# Refining a Nanobody Against a Bacterial SCP2 Domain Protein

The target is an SCP2 sterol-binding domain-containing protein from a Myxococcales bacterium, and the sequence used may represent a single domain.

Target sequence: MPDASTSFTRDIPERIAKNPARASLIGATFVFRITGEGGGTWTVALKDNAGVVPGEAEDADCTLTMTHDAWREISDHPGRAMHHFTSGVVQVTGNAMLAIKLPAIIG

Starting nanobody (VHH): QVQLQESGGGSVQAGGSLRLSCVASGSISSIVTMDWYRQAPGKQRELVAGIDSDGVTAYGDFVKGRFTISRDNAKNTVYLQMDSLKPEDTAVYYCAALVLNRSNELEVYWGHGTQVTVSS

Predicted starting complex, target first:
Amino acid sequence: MPDASTSFTRDIPERIAKNPARASLIGATFVFRITGEGGGTWTVALKDNAGVVPGEAEDADCTLTMTHDAWREISDHPGRAMHHFTSGVVQVTGNAMLAIKLPAIIG
Amino acid sequence: QVQLQESGGGSVQAGGSLRLSCVASGSISSIVTMDWYRQAPGKQRELVAGIDSDGVTAYGDFVKGRFTISRDNAKNTVYLQMDSLKPEDTAVYYCAALVLNRSNELEVYWGHGTQVTVSS
């Protein structure tokens, strides 16, 4: 199962590259803070020039925070992603309506 | 604000069946998912089943096909059909709603719980 670095440097960029016009229609920028060993912070831009870069954009529309273990669980079972919000495993700040659209694009 | 009313709990013998219901009222158009969780004494609360507004379902690993979640959108009700019940299914079962509020923030509402007891 891919760790966070593989997810954000290979897998998500590949999914964006398969349909960049669809990814860009989200019209938003997301920060992912993956805490714990093996984690990191990445910015996923889903608008003009869609892509993923390391670090935290100051003008992100939505920030998602979770542990590396939680990221791996979501990656293994993407259908459970929304229920992790219910349990508090994934914390969201900013426009959470945008976060609920993410599994369709990057999951 | 969302209110959740559970019903259908009770006692059955192992191998039996129960059907739980959870009716949502209030600001129901804001609900993103409706889930069932359970908590046995001395255990952590765990996901049993969930369903989103598109009808996509998720189940805890322990369910192994014995339980089925369904939704009646006209009645704002989710059901949990519980078949082949085992004593280890004994727990308080909670309905939960994940809500996206007017400020685009996530909120969680919980029912009061309904007891399910399975005798060997």
């Amino acid at each position: 199962m891919p760790d966070a670095s593989t997810s954000f440097t290979r897998d998500i960029p590949e999914r964006i590259a398969k349909n960049p016009a669809r990814a860009s229609l989200i019209g938003a920028t997301f920060v992912f803070r993956i805490t714990g060993e093996g984690g990191g912070t990445w910015t996923v831009a889903l608008k003009d020039n869609a892509g993923v870069v390391p670090g935290e954009a100051e003008d992100a529309d939505c920030t998602l925070t979770m542990t590396h273990d939680a990221w791996r669980e979501i990656s293994d079972h993407p259908g459970r992603a929304m229920h992790h919000f219910t349990s508090g495993v994934v914390q969201v700040t900013g426009n959470a309506m945008l976060a609920i659209k993410l599994p369709a694009i990057i999951g | 604000q969302v209110q959740l009313q559970e019903s259908g709990g009770g006692s059955v013998q192992a191998g039996g069946s129960l059907r739980l219901s959870c009716v949502a009222s209030g600001s129901i158009s804001s609900i993103v998912t409706m889930d069932w969780y359970r908590q046995a004494p001395g255990k952590q609360r765990e996901l049993v089943a969930g369903i989103d507004s598109d009808g996509v379902t998720a189940y805890g690993d322990f369910v192994k096909g014995r339980f089925t979640i369904s939704r009646d959108n006209a009645k704002n009700t989710v059901y949990l059909q519980m078949d082949s019940l085992k004593p280890e299914d004994t727990a308080v079962y909670y309905c939960a709603a994940l809500v996206l509020n007017r400020s685009n923030e996530l909120e969680v509402y919980w029912g009061h719980g309904t007891q399910v007891t399975v005798s060997s």

Numbering is sequential along each chain and follows no antibody scheme. The site is mostly helical: one stretch of the target presents Arg80, Met82, His83, Phe85 and Thr86, and another presents Ala96, Met97 and Ile100. A strand contributes Val92, and a loop Asn95. The nanobody initially meets the first stretch with all three complementarity-determining regions (CDRs) and its framework, and the remainder mainly with CDR3.

All structures and outcomes here are computed rather than measured. Each round alters the working design, the best sequence so far, and is judged against it.

## Round 1: Ile51→His/Leu98→Ile

Binder Ile51, in CDR2, only grazes target His83, while Leu98, in CDR3, rests against target Phe85. Changing them to histidine and isoleucine is strongly disfavored by the calculation. No reliable binding arrangement emerges, and the effects of the two substitutions cannot be separated.

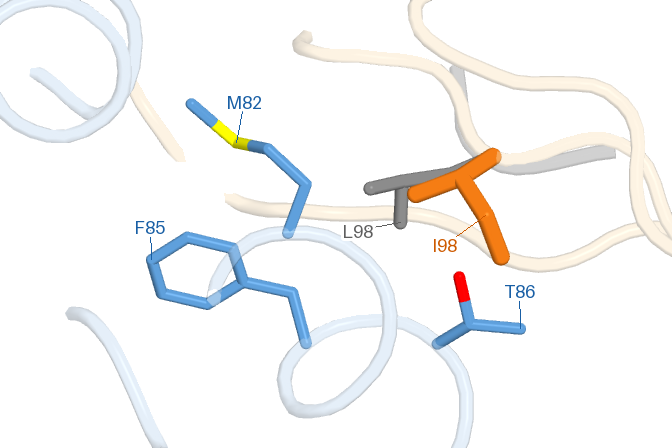
Leu98→Ile is overlaid on the earlier pose, with the old side chain gray, the new one orange, and target Met82, Phe85 and Thr86 blue. Each close-up shows one of several predicted models, with close polar atoms joined by dashes; the text goes by what most predictions agree on, which may be fewer bonds.

## Round 2: Asp35→Met/Tyr59→His

Methionine replaces CDR1 Asp35, which hydrogen-bonds to target His83, and histidine replaces CDR2 Tyr59, whose backbone bonds to target Arg80. The pair is far inferior by the score and cannot be placed with confidence. Losing the aspartate's hydrogen bond is a plausible cause, although either change could be responsible.

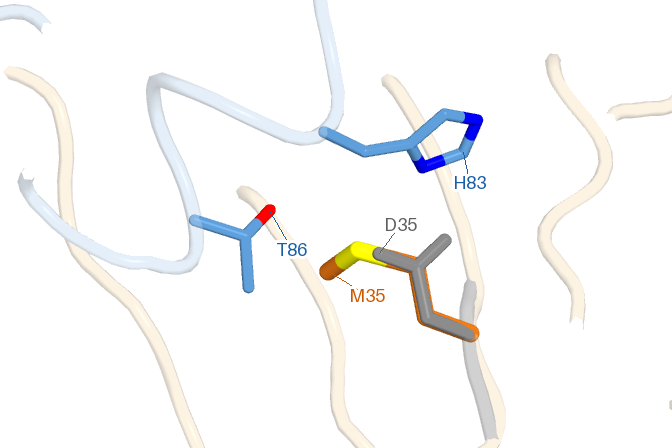
Asp35→Met is overlaid on the earlier pose beside target His83 and Thr86.

## Round 3: Ala58→Leu

Ala58 of CDR2 lies against target Arg80. With leucine here, the nanobody underperforms in silico and its position becomes uncertain. The space beside the arginine may accommodate a methyl group but little more.

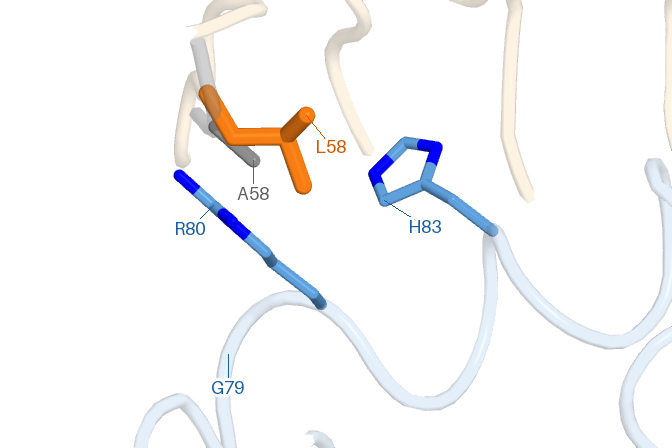
Ala58→Leu appears with target Gly79, Arg80 and His83.

## Round 4: Leu106→Phe/Val108→Ser

Both substitutions fall in CDR3, where Leu106 contacts target Phe85, Val92 and Ala96, and Val108 contacts target Thr86. Together they are predicted to stabilize the complex, and the variant becomes the working design.

Phe106 keeps the leucine's partners and also reaches target Ile100, while Ser108 hydrogen-bonds to the backbone of target Thr86. Elsewhere, binder Thr33 and Tyr37 lose their packing against target Met82 and Thr86, respectively. Fuller coverage of the hydrophobic patch, the new hydrogen bond, or both could explain the gain.

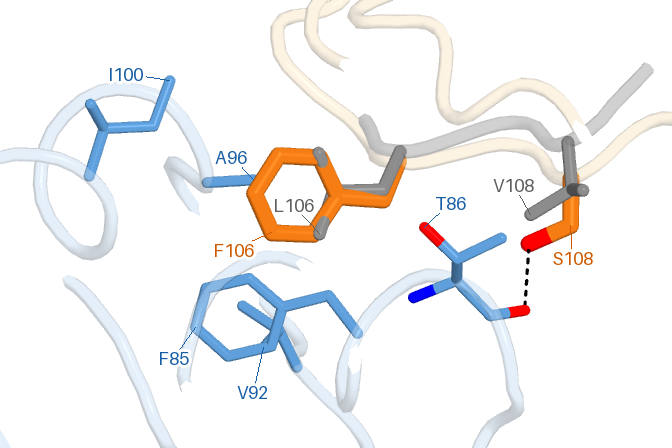
Leu106→Phe/Val108→Ser is shown with target Phe85, Thr86, Val92, Ala96 and Ile100.

## Round 5: Leu98→Phe

Leu98 in CDR3 now touches both Phe85 and Thr86 of the target. Phenylalanine makes the nanobody much less likely to bind, by the model, and leaves no dependable pose. Its rigid ring probably needs more room than this site offers.

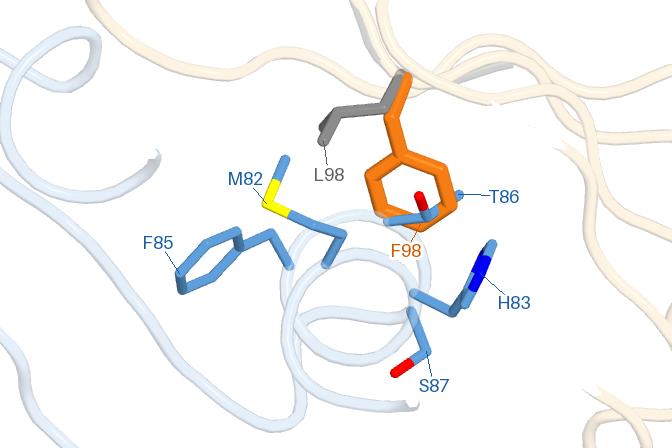
Leu98→Phe is superimposed on the earlier pose near target Met82, His83, Phe85 and Thr86.

## Round 6: Ser108→Thr

Ser108 of CDR3 hydrogen-bonds to the backbone of target Thr86. Threonine, which keeps the hydroxyl and adds a methyl group, is heavily disfavored by the calculation, and no convincing complex forms. Branching may misdirect the hydroxyl, but the starting design accommodates a branched valine here, so the explanation is tentative.

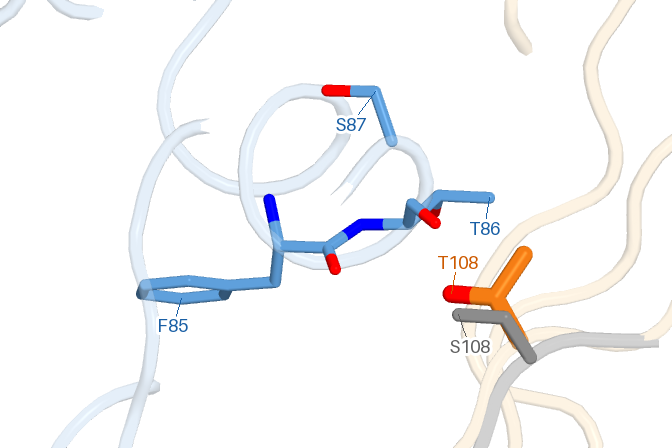
Ser108→Thr is laid onto the earlier pose beside target Phe85, Thr86 and Ser87.

## Round 7: Asp35→Gln

In the working design, CDR1 Asp35 hydrogen-bonds to target His83 and Thr86. Glutamine is predicted to destabilize the complex severely, and its contacts cannot be assigned. With methionine also part of an unfavorable pair, the position appears to need a short carboxylate that longer, neutral side chains cannot imitate.

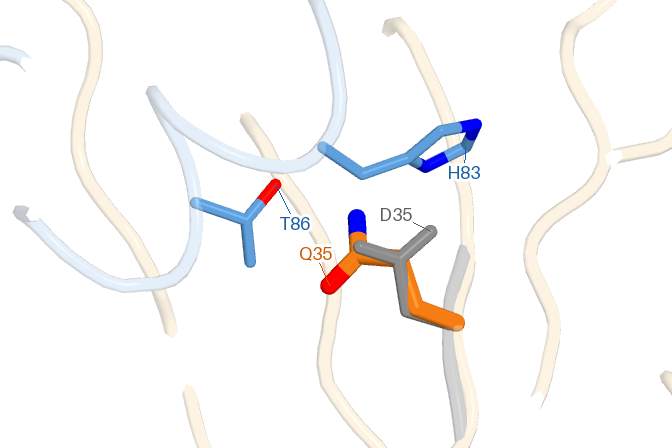
Asp35→Gln is overlaid on the earlier pose with target His83 and Thr86.

## Round 8: Thr33→Ala

Thr33 of CDR1 sits against target His83 and hydrogen-bonds to target Thr86. The alanine variant is superior by the score and is carried forward.

Ala33 only brushes target Met82 and His83. However, binder Leu47 gains contact with target Arg80, and binder Leu98 with target Met82, while binder Asn104 loses target Met97. A smaller side chain may let the surfaces settle together, outweighing the lost hydrogen bond.

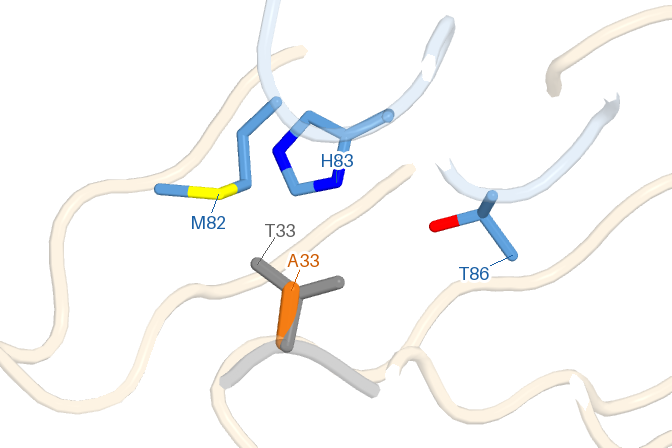
Thr33→Ala appears beside target Met82, His83 and Thr86.

## Round 9: Ala96→Asp

The binder's own Ala96, at the base of CDR3, makes marginal contact with target Thr86. Aspartate here underperforms badly in silico and yields no trustworthy pose. Confining a larger, charged group away from water is a likely cost.

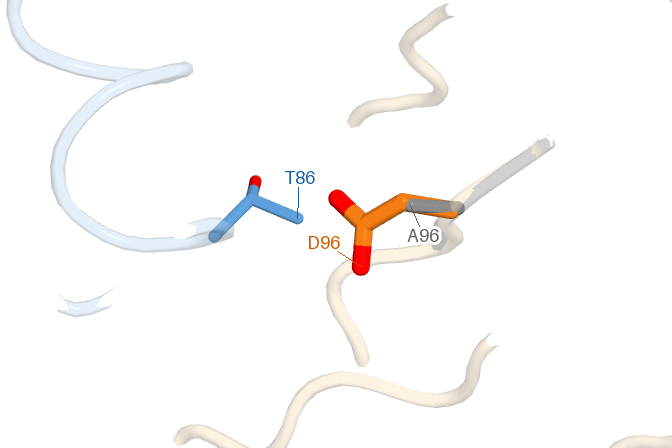
Binder Ala96→Asp is superimposed on the earlier pose near target Thr86.

## Round 10: Ala96→Leu

The same binder alanine, just within reach of target Thr86, now becomes leucine. The result is far inferior by the score. Leu96 packs against that threonine and binder Tyr37 gains a hydrogen bond to target Ser87, but binder Ser108 and Trp110 lose their packing against target Thr86. Since charged and hydrophobic replacements both fare poorly, size is probably the shared problem.

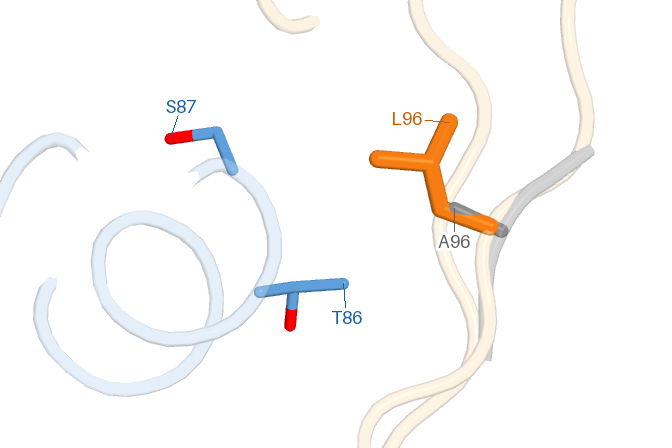
Binder Ala96→Leu is shown with target Thr86 and Ser87.

## Round 11: Asp52→Thr

Asp52 in CDR2 skims target His83. Threonine leaves the score essentially unchanged and is not adopted. It makes only glancing contact with target Met82 and His83, suggesting that neither side chain contributes much.

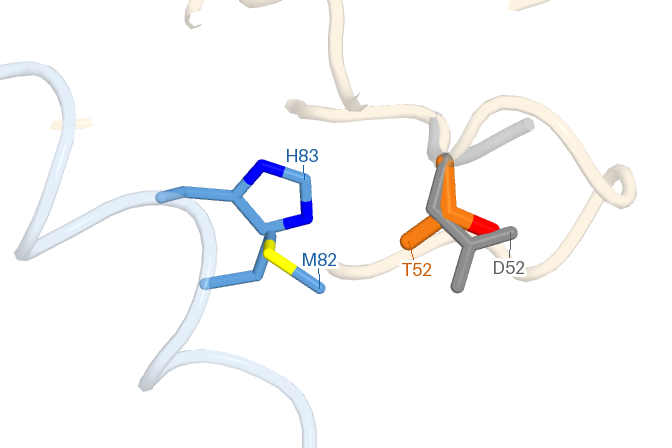
Asp52→Thr appears with target Met82 and His83.

## Round 12: Asn104→Asp

Asn104 of CDR3 leans on target Asn95 and shares a backbone-to-backbone hydrogen bond with target Ala96. The aspartate variant is less likely to bind, by the model. The backbone bond survives but the Asn95 contact disappears, perhaps because a carboxylate suits this spot less than a neutral amide does.

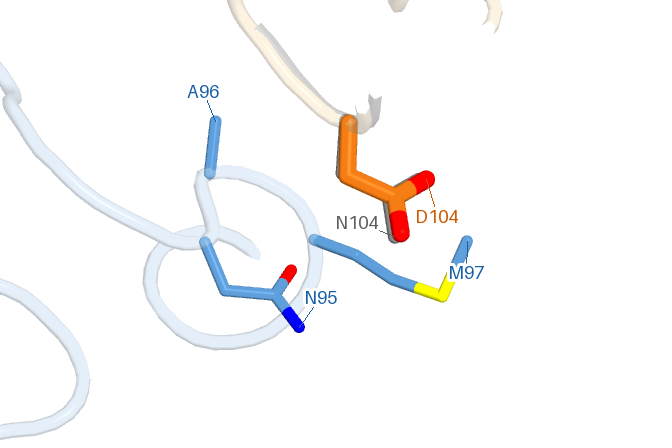
Asn104→Asp is shown beside target Asn95, Ala96 and Met97.

## Round 13: Ile51→Pro/Phe106→Trp

Proline replaces CDR2 Ile51, which scarcely meets target His83, and tryptophan replaces CDR3 Phe106, which covers target Phe85, Val92, Ala96 and Ile100. The calculation strongly disfavors the pair and gives no reliable arrangement. Proline could distort the backbone, or the indole could overfill the patch; this round cannot distinguish them.

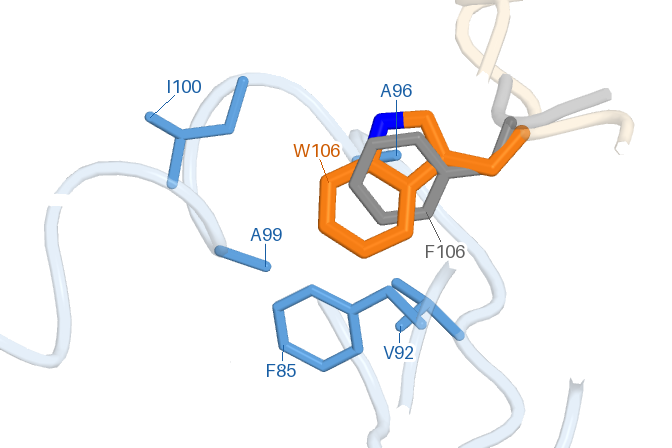
Phe106→Trp appears among target Phe85, Val92, Ala96, Ala99 and Ile100.

## Round 14: Asn104→Gly

Glycine removes the side chain of binder Asn104, the CDR3 residue resting on target Asn95. The variant underperforms in silico. As with aspartate, the backbone bond to target Ala96 persists while the Asn95 contact is lost, which suggests that the amide side chain itself is useful.

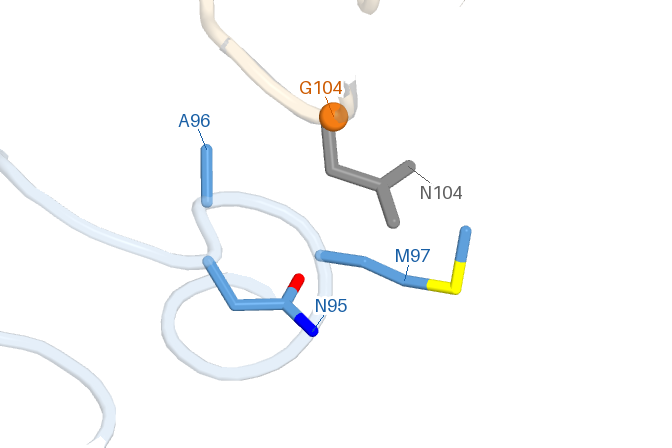
Asn104→Gly is shown with target Asn95, Ala96 and Met97.

## Round 15: Gly50→Ser

Gly50 in CDR2 lies at the fringe of target His83. Serine is about equal by the score, so glycine stays.

Ser50 packs against that histidine, binder Asp52 and Asp54 form salt bridges with target Arg80, and binder Val32 reaches target Met82. In exchange, binder Asp35 loses its hydrogen bond to the histidine, and binder Leu47 and Ala58 release the arginine. The gains and losses appear to cancel.

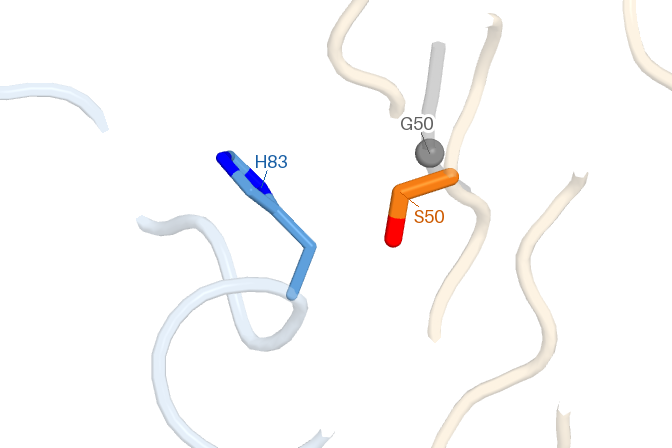
Gly50→Ser appears next to target His83.

## Round 16: Leu100→Tyr

Binder Leu100, in CDR3, contacts target Ala96 and Met97. Tyrosine is predicted to destabilize the complex greatly. It keeps both partners and adds target Ile100, but binder Leu47 loses target Arg80 and binder Asn104 loses target Asn95. The larger ring may shift the nanobody, although the contacts hardly explain so large a penalty.

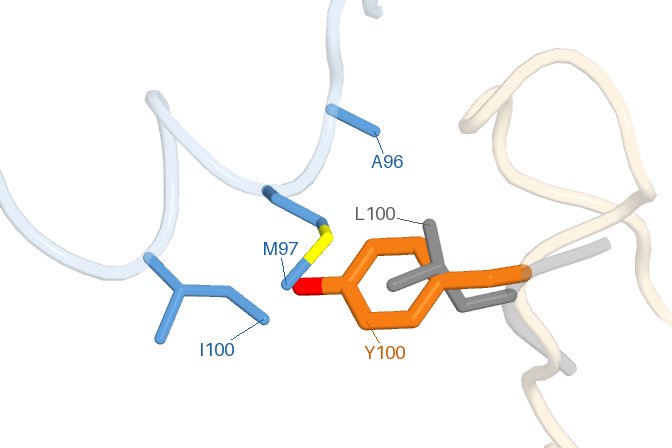
Leu100→Tyr is shown against target Ala96, Met97 and Ile100.

## Round 17: Gly50→Arg

Arginine replaces binder Gly50, which only lightly touches target His83. By the model, this variant is far less likely to bind, and its placement is unresolved. Because serine is tolerated, the probable cause is excess bulk, perhaps compounded by repulsion from target Arg80.

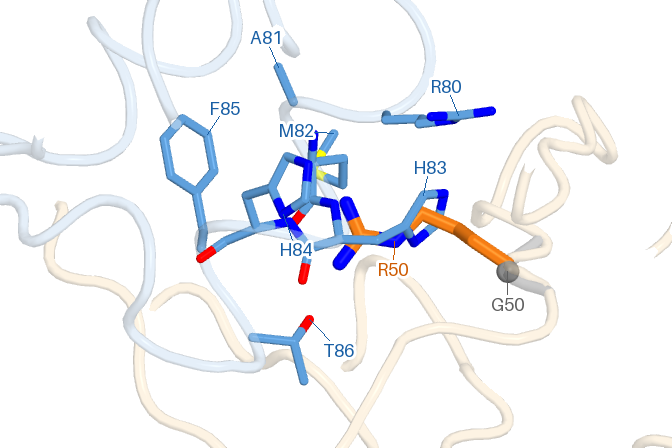
Gly50→Arg is laid onto the earlier pose alongside target Arg80 through Thr86.

## Round 18: Val56→Asp

Val56 of CDR2 has no persistent contact with the target. Aspartate is favored by the calculation and joins the working design. It also lacks a steady partner, so direct contacts do not explain the gain. Longer-range attraction to target Arg80 is one possibility.

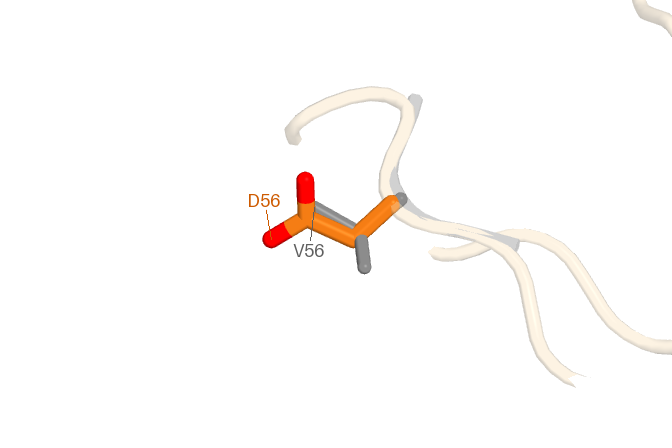
Val56→Asp is shown with no target residue close enough to draw.

## The final design

The best design carries Thr33→Ala/Val56→Asp/Leu106→Phe/Val108→Ser. It is far superior to the starting nanobody by the score, and its interface is predicted with confidence.

Final sequence: QVQLQESGGGSVQAGGSLRLSCVASGSISSIVAMDWYRQAPGKQRELVAGIDSDGDTAYGDFVKGRFTISRDNAKNTVYLQMDSLKPEDTAVYYCAALVLNRSNEFESYWGHGTQVTVSS

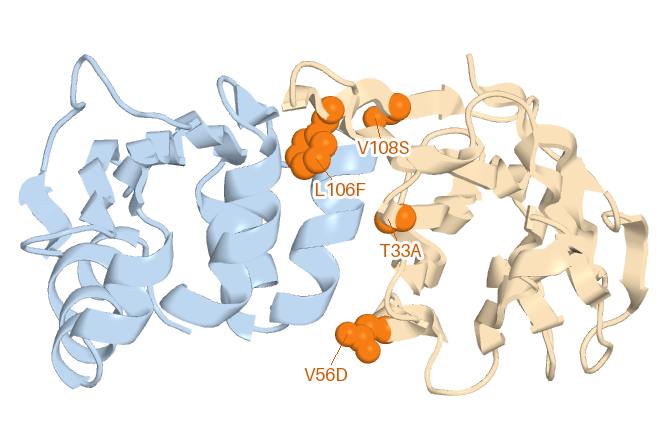
The final complex shows the target in pale blue and the binder in pale orange, with side chains that differ from the start as orange spheres.

## What the target asks of a binder

The predictions favor a CDR3 with closely sized hydrophobic side chains: Phe106 over target Phe85, Val92, Ala96 and Ile100; Leu98 against target Phe85 and Thr86; and Leu100 against target Ala96 and Met97.

They also favor compact polar residues: binder Asp35 bonding to target His83 and Thr86, Asn104 beside target Asn95, and Ser108 bonding to the backbone of target Thr86. The gain from Ser108 and Phe106 is established only for the pair. Binder Ala58, the Tyr59 backbone and Asp61 hold target Arg80, while framework Tyr37, Leu47 and Trp110 add contacts whose importance is untested. Outside the contact surface, aspartate is preferred to valine at binder position 56.

Finally, the calculations favor small residues at binder positions 33, 50, 58 and 96. They argue against aromatic rings at 98 and 100, longer neutral side chains at 35, and threonine at 108. An added contact is a poor guide to predicted binding when it comes at the expense of others.